User: The target is a DNA-binding response regulator of the OmpR family, from Planctomycetota.

Its sequence: MSDQDEPLRLKDKKILVVDDDPEIRAAIDHALQAEGALTQVCGDGNSAVRICEGDPPDLVVLDMMLPKRSGFLVLEKVKKFESAPRVIMVTANEGKRHQQYAENLEVDGYLLKPVRLERLITLAEDLLGGD

The starting nanobody: EVQLVESGGRLVRTGGSLRLSCAASGFIPFVLAMGWFRQAPGKEREVVAAIQTRKGKTWHADFVKGRFTISRDNAKNTVYLQMNSLKPEDTAVYYCAASNTVSGGKVRTYDYWGQGTQVTVSS

Here is the predicted structure of the unmutated complex.
Amino acid sequence: MSDQDEPLRLKDKKILVVDDDPEIRAAIDHALQAEGALTQVCGDGNSAVRICEGDPPDLVVLDMMLPKRSGFLVLEKVKKFESAPRVIMVTANEGKRHQQYAENLEVDGYLLKPVRLERLITLAEDLLGGD
Amino acid sequence: EVQLVESGGRLVRTGGSLRLSCAASGFIPFVLAMGWFRQAPGKEREVVAAIQTRKGKTWHADFVKGRFTISRDNAKNTVYLQMNSLKPEDTAVYYCAASNTVSGGKVRTYDYWGQGTQVTVSS
């Protein structure tokens, strides 16, 4: 595949994208796939937990505001799994208390909306590169 | 308004010791790691050491291993760099930085930077 001959920063990394906004979800999904990631997507917190349990990803890109189960509850649950993924949370909320809560739940990265896609790819690459 | 402010840089002799400090004024959103970087004239900025804010896990570059130690004051967003056995090649402007990720080894993951403090090591 000619497009796959370029340097792929996320080659074969399993990444779950969780966002209930279909346009944001698609934009993130496309950007990650363009870097070689093997992606799954979902729009709610309960689906996110089921996917992480049944087919654990290397990384979850996790919206804080989700229907059915909040992003914080998803983070808390998936970090207790034996094969816990890395988690980058995305949020519109920059408050200190949200940050402290996410840190206490061992979030691996945090991004403000609107999501800068190059920044997301950079953080994902660094988290998944072992350093 | 957020600023990272470094202090403690000065002229020291080869073999000497120096402690740098970095304090944050105001709230820096989503800081998961802090680090020290350096830049010598004509060279690219490079990581010296990093520390995760929650768990205190540290990383040190190979070129300072055993000589420099990063640490953090848990009550304040203040980080320190203890520099021992200084060499002339350690001469640089040292920068404090903060990151939105627990990964600490790369300049590109740091979004918040101080103005820098000069360290000069004389032979």

Where is the binding site?

Advisor: It spans a target strand, D108 to L112, and neighboring loops and helices. The nanobody's CDR3 pairs with that strand through backbone hydrogen bonds and reaches the helix carrying target R119 and D126. CDR1 and CDR2 lie along target residues from T91 to L112. Numbering is sequential along each chain, without an antibody scheme. All structures and binding changes here come from a model's assessment of each variant, not from measurement.

User: What does Y to F at position 110 of the binder do?

Advisor: Binder Y110, in CDR3, only grazes target R119. The design comes out behind the starting nanobody in the prediction, so that remains the reference, meaning the best design so far. The variant cannot be placed reliably, and so faint a contact doesn't explain the loss.

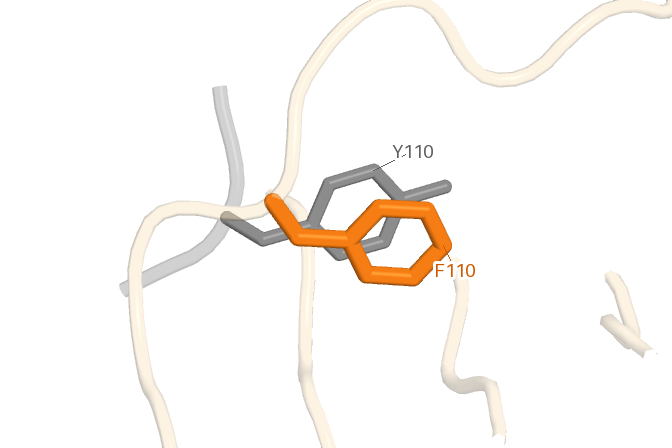
Y to F at binder position 110, with the old side chain gray and the new one orange; target residues, blue in close-ups, are too distant to appear here. Here and below, any dashes link polar atoms that lie close in one sampled model; the text counts only contacts that most of the models share.

User: And F to V at position 30?

Advisor: F30, in CDR1, rests against target T91, E94, Q99, Y110 and L112, and its backbone hydrogen-bonds to Q99. The edit is predicted to be harmful and is dropped. No dependable binding geometry emerges; valine may give up the ring's broad contact without offering anything in return.

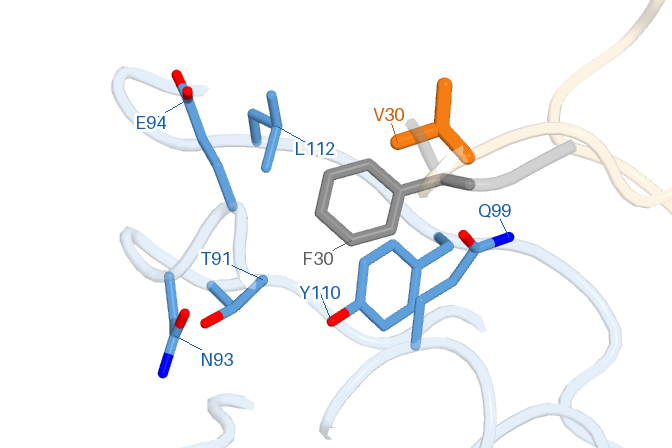
F to V at position 30, among target T91, E94, Q99, Y110 and L112.

User: What about L to Q at position 32?

Advisor: L32, also in CDR1, lies against target E103, V107, D108 and G109. This design underperforms in silico, and leucine stays. The model cannot settle on a placement, perhaps because a polar amide is costly to bury where leucine covers the strand.

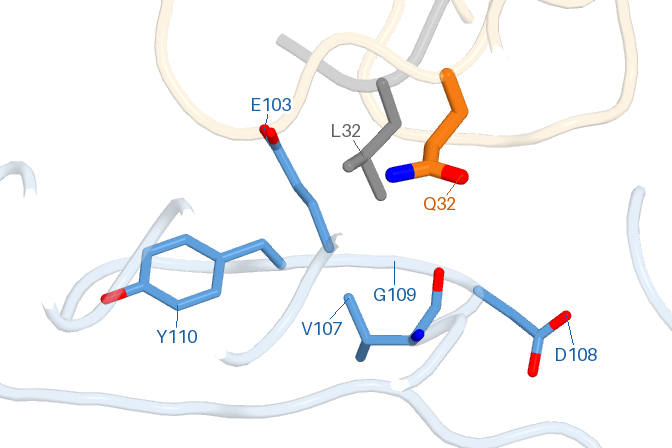
L to Q at position 32, beside target E103 and V107 through Y110.

User: How does F to T at position 30 fare?

Advisor: This replaces the same ring that spans target T91, E94, Q99, Y110 and L112. The predicted effect is positive, and the design becomes the reference. T30 touches just target Y110. Binder P29 gains contact with target H98 and binder N100 with target Y110, while binder F27 loses target K96 and Q99, and binder L32 loses target E103. The loop seems to resettle. Since valine is similar in size, threonine's hydroxyl may matter, though no hydrogen bond to the target appears.

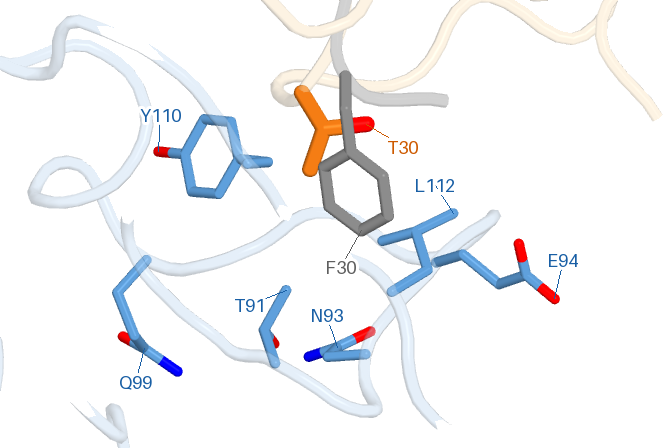
F to T at position 30, with target E94, Q99, Y110 and L112.

User: What happens with R to L at position 54?

Advisor: In this reference, R54 of CDR2 touches target L105 and hydrogen-bonds to target Y110 and the N104 backbone. Leucine comes out behind in the prediction and is not kept. Its placement is uncertain, but losing arginine's reach and hydrogen bond donors is a plausible cause.

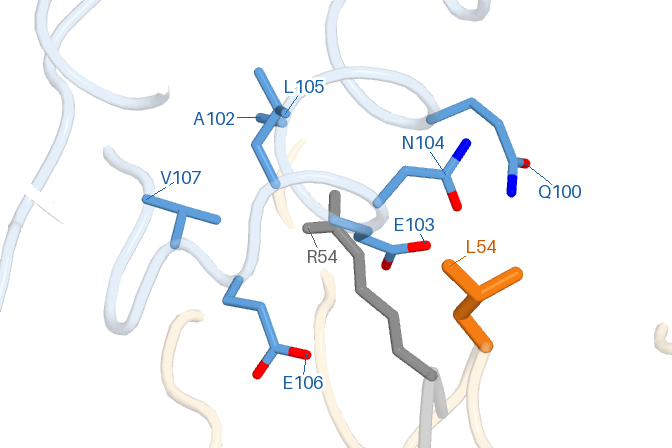
R to L at position 54, near target E103, N104, L105 and E106.

User: And T to N at position 109?

Advisor: T109, in CDR3, contacts target D126 and makes a backbone hydrogen bond to target R119. The design outperforms the reference in silico and replaces it. N109 keeps both contacts and adds a hydrogen bond to D126, probably because its amide reaches the carboxylate more easily than the shorter hydroxyl does.

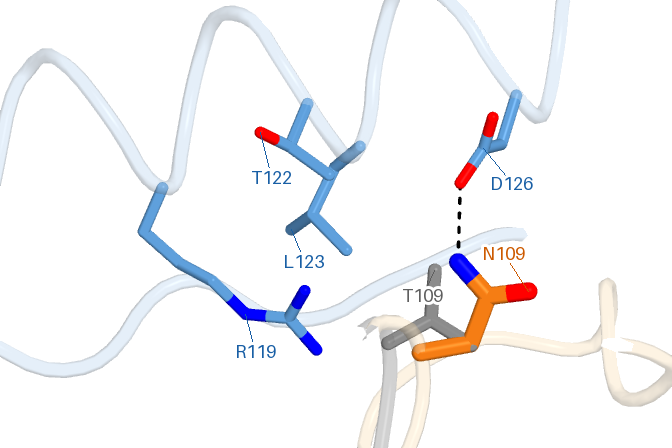
T to N at position 109, with target R119, T122, L123 and D126.

User: What about K to H at position 55 together with N to Y at position 100?

Advisor: K55, in CDR2, forms a salt bridge with target E106. N100, in CDR3, leans on target Y110 and pairs with its backbone. Together the edits are predicted to be harmful, and neither is kept. Y100 preserves the pairing and adds target L112, but H55 hardly reaches E106, and binder N109 loses its backbone bond to target R119. The lost salt bridge could be responsible, although neither edit is isolated.

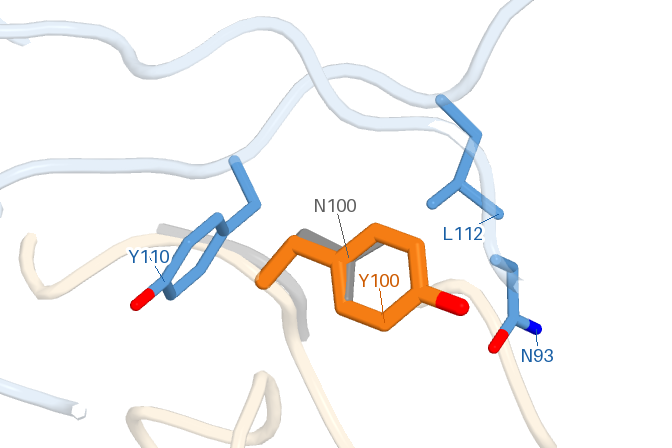
N to Y at position 100, beside target N93, Y110 and L112.

User: What does S to R at position 103 do?

Advisor: S103, in CDR3, only brushes target D126 and L127. The predicted effect is negative, so serine stays. Arginine contacts L127 and hydrogen-bonds to the D126 backbone, but it also approaches target R86. Repulsion between the positive charges may outweigh those gains.

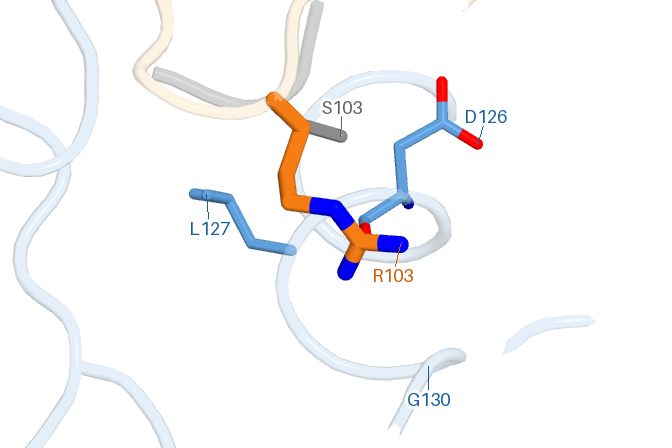
S to R at position 103, near target D126, L127 and G130.

User: And T to V at position 101?

Advisor: T101, in CDR3, hydrogen-bonds to the backbone of target D108 and touches target L123. Valine underperforms in silico and is set aside. It contacts target G109, L123 and L127 but cannot make the hydrogen bond. The two side chains are nearly the same shape, which suggests the hydroxyl is worth more than added nonpolar contact.

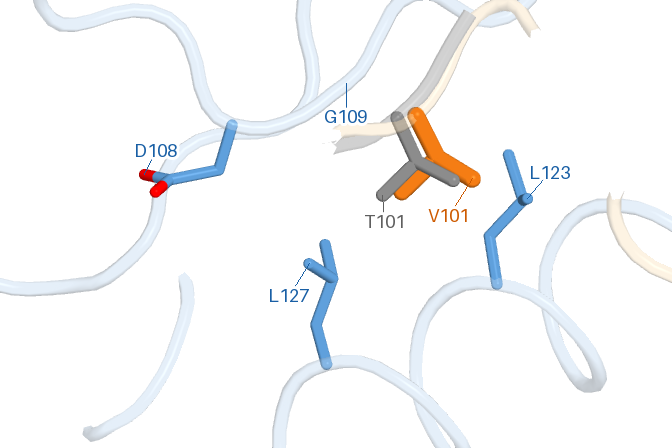
T to V at position 101, among target D108, G109, L123 and L127.

User: How about G to R at position 105?

Advisor: G105, in CDR3, has no lasting contact with the target. The edit is predicted to be helpful and joins the reference. R105 lies against target D131 and forms a salt bridge with it, so the long, positive side chain likely recruits an acidic partner that glycine cannot reach.

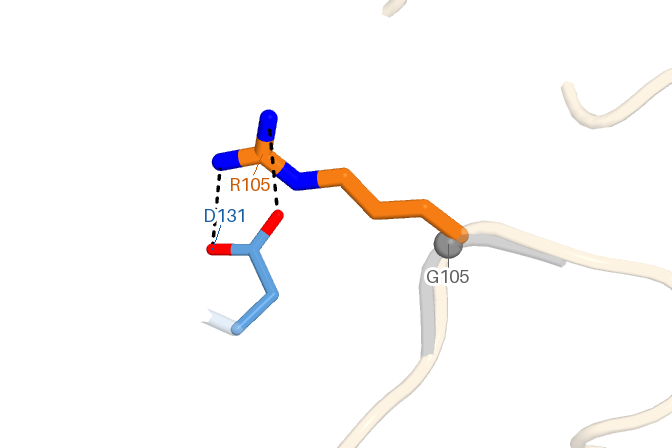
G to R at position 105, with target D131.

User: What about V to I at position 102 plus G to M at position 104?

Advisor: In CDR3, V102 touches target D108 and pairs with its backbone, while G104 has no consistent partner. The design comes out ahead in the prediction, and both edits carry forward. I102 retains those contacts and reaches target L127; M104 finds no regular contact. The added nonpolar contact may help, or replacing glycine may stiffen the loop, but the effects cannot be separated.

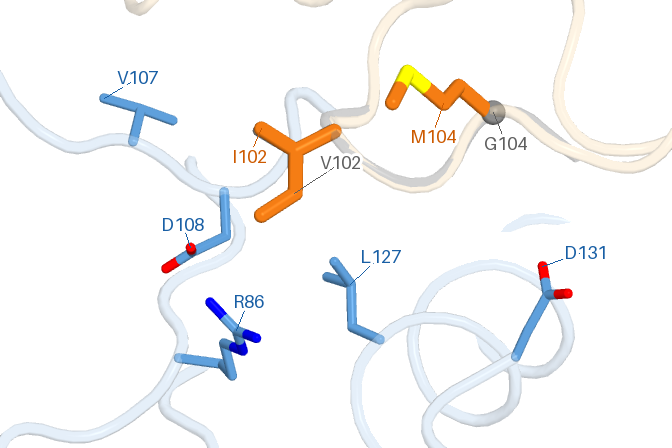
V to I at position 102 and G to M at position 104, with target R86, D108, L127 and D131.

User: What happens with R to A at position 54?

Advisor: R54 now rests against target E103. The predicted effect is negative, and arginine remains. A54 touches target L105. Farther away, binder S103 and K106 gain contact with target D126, and S103 bonds to target D131, but binder N109 loses its backbone bond to target R119. With leucine also behind, a long polar side chain seems preferred here, even though its partners vary.

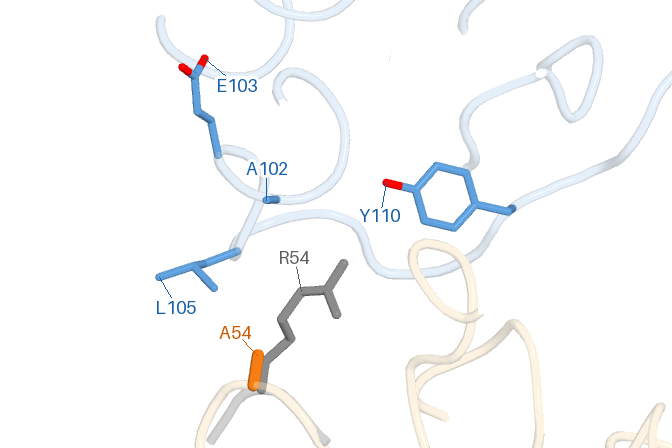
R to A at position 54, near target A102, E103, L105 and Y110.

User: What about combining T to W at position 30, N to F at position 100, T to Y at position 101 and R to F at position 105?

Advisor: T30 and N100 touch target Y110, with N100 also pairing to its backbone. T101 bonds to target D108 and touches L123, and R105 forms the salt bridge to target D131. This design comes out far behind in the prediction and is discarded. No reliable complex emerges. The bulky rings may crowd the strand while removing useful polar bonds, but no single edit can be blamed.

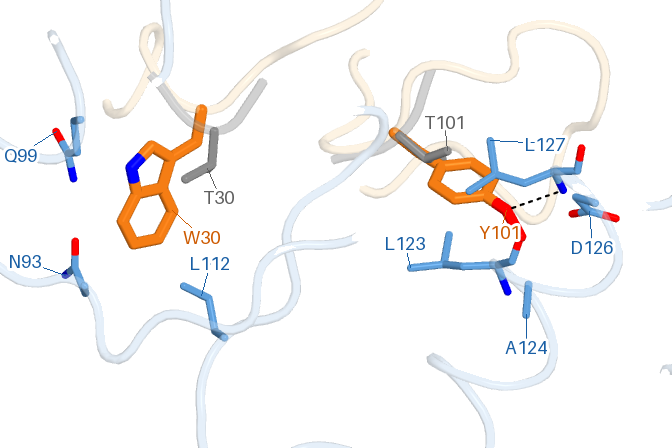
T to Y at position 101 and T to W at position 30, with target Q99, L112, L123 and L127.

User: And N to I at position 109?

Advisor: N109 hydrogen-bonds to target D126 and, through its backbone, to target R119. The design underperforms in silico, so asparagine stays. Isoleucine keeps the backbone bond and touches D126 without bonding to it, much as threonine does. That supports the amide's bond as the reason for asparagine's advantage.

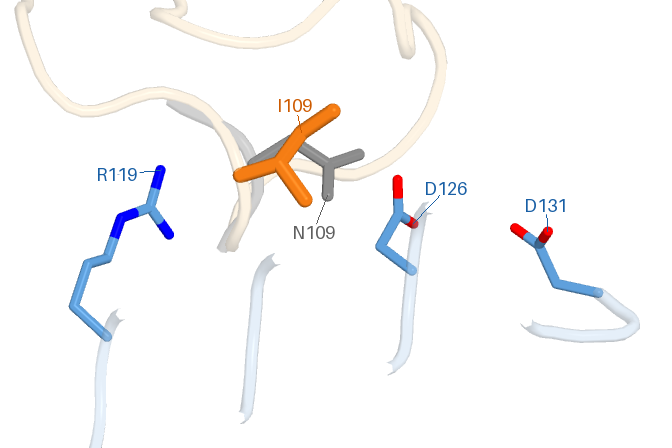
N to I at position 109, beside target R119, D126 and D131.

User: How does a design fare with I to L at position 28, S to A at position 99, N to L at position 100 and I to V at position 102?

Advisor: I28 in CDR1 and S99 in CDR3 have no persistent target contacts. N100 touches and pairs with target Y110; I102 does likewise with target D108 and also reaches L127. The combination outperforms in silico and becomes the reference. L100 keeps its hold on Y110 and adds target L112, V102 gives up only L127, and L28 and A99 remain unengaged. Binder S103 and K106 gain contact with target D126, and S103 bonds to target D131. Leucine plausibly suits the nonpolar patch, but tyrosine also reaches L112 in a design that falls behind, so credit stays with the group.

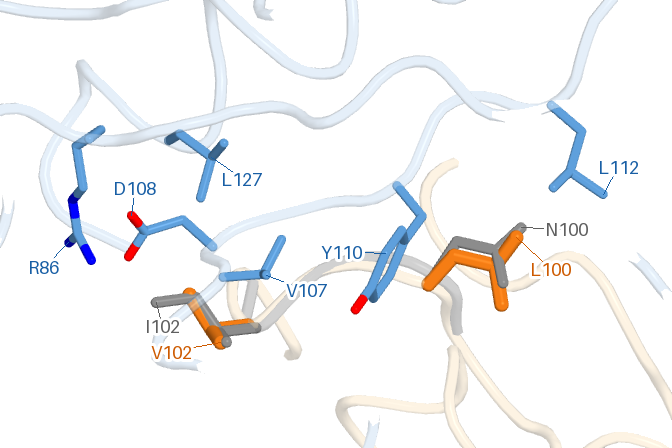
I to V at position 102 and N to L at position 100, with target D108, Y110, L112 and L127.

User: What does T to L at position 30 do?

Advisor: T30 sits against target Y110. The design is about level in the prediction, and the reference stands. Leucine touches target Y101 as well as Y110. A hydroxyl thus seems unnecessary in this background, and neither size nor polarity alone explains position 30.

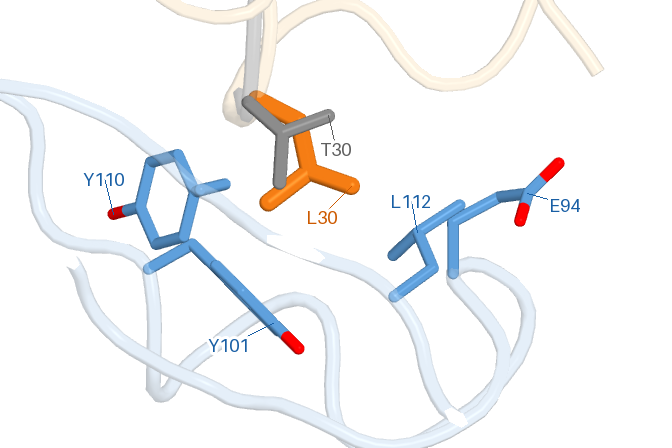
T to L at position 30, among target E94, Y101, Y110 and L112.

User: And S to A at position 103?

Advisor: S103 now contacts target D126 and D131, hydrogen-bonding to the latter. The edit is predicted to be harmless but brings no gain, so serine stays. Alanine touches target L127, and binder R54 bonds to the target L105 backbone. Binder F27 loses target E94 and G95, and binder L32 loses target D108. Serine's hydrogen bond appears dispensable.

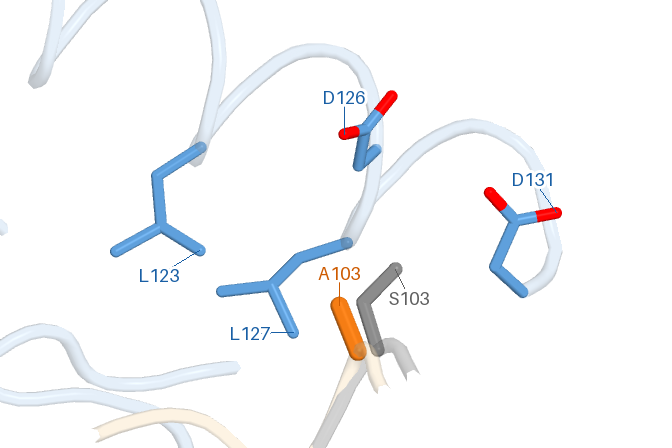
S to A at position 103, near target L123, D126, L127 and D131.

User: What about P to G at position 29?

Advisor: P29, in CDR1, nestles against target H98 and Y101. The predicted effect is roughly neutral, and proline is retained. Glycine only skims target Q99 and Y110, while binder R54 gains a bond to the target L105 backbone. That may compensate, or proline's contacts may contribute little.

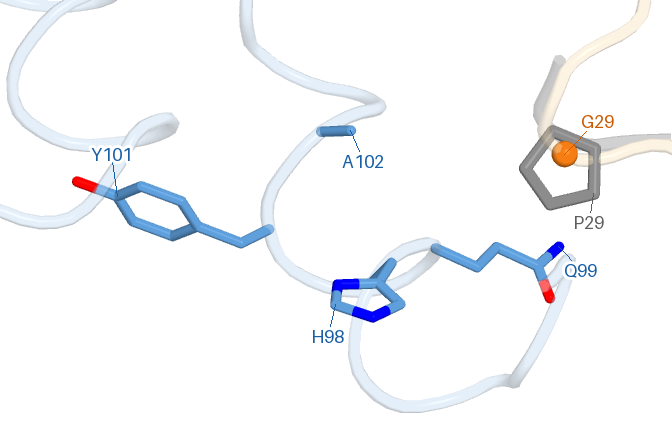
P to G at position 29, with target H98, Q99, Y101 and A102.

User: Which design is best overall?

Advisor: The current reference, which comes out far ahead of the start in the prediction and has a confidently modelled interface: EVQLVESGGRLVRTGGSLRLSCAASGFLPTVLAMGWFRQAPGKEREVVAAIQTRKGKTWHADFVKGRFTISRDNAKNTVYLQMNSLKPEDTAVYYCAAALTVSMRKVRNYDYWGQGTQVTVSS

It differs from the start by carrying L28, T30, A99, L100, M104, R105 and N109.

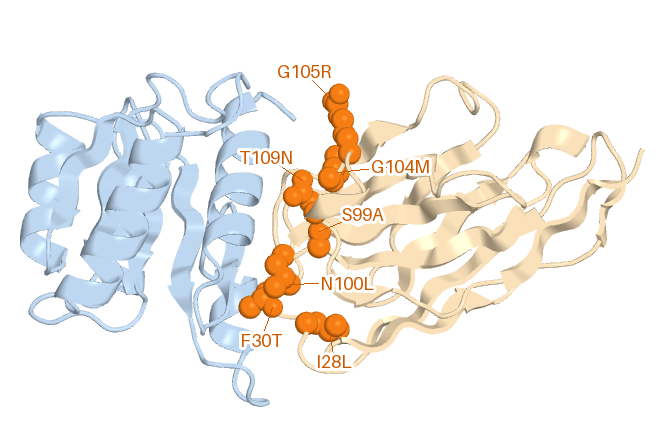
The final complex, with the target pale blue, the binder pale orange and side chains that differ from the start as orange spheres.

User: What does this target want from a binder?

Advisor: The predictions favor a CDR3 that pairs with the target strand, through the backbones of binder positions 100 and 102 to target Y110 and D108. Leucine at 100 and valine or isoleucine at 102 fit, though the evidence comes from combined edits. Between them, threonine at 101 supplies a hydroxyl for the D108 backbone.

Along the target's acidic end, they favor hydrogen bond donors and positive charge: asparagine at binder position 109 for D126, and arginine at 105 for D131. Binder K106 and R108 form salt bridges in the same region, as binder D111 does with target R119, although no edit tests these three.

In the other loops, they favor nonpolar leucine at 32, arginine at 54 and tyrosine at binder position 110. Threonine or leucine serves at 30, and 29 tolerates glycine. They disfavor valine at 30, nonpolar replacements at 101 or 109, and several bulky aromatics introduced together. Position 103 fares best with a small side chain, since arginine there brings positive charge close to target R86.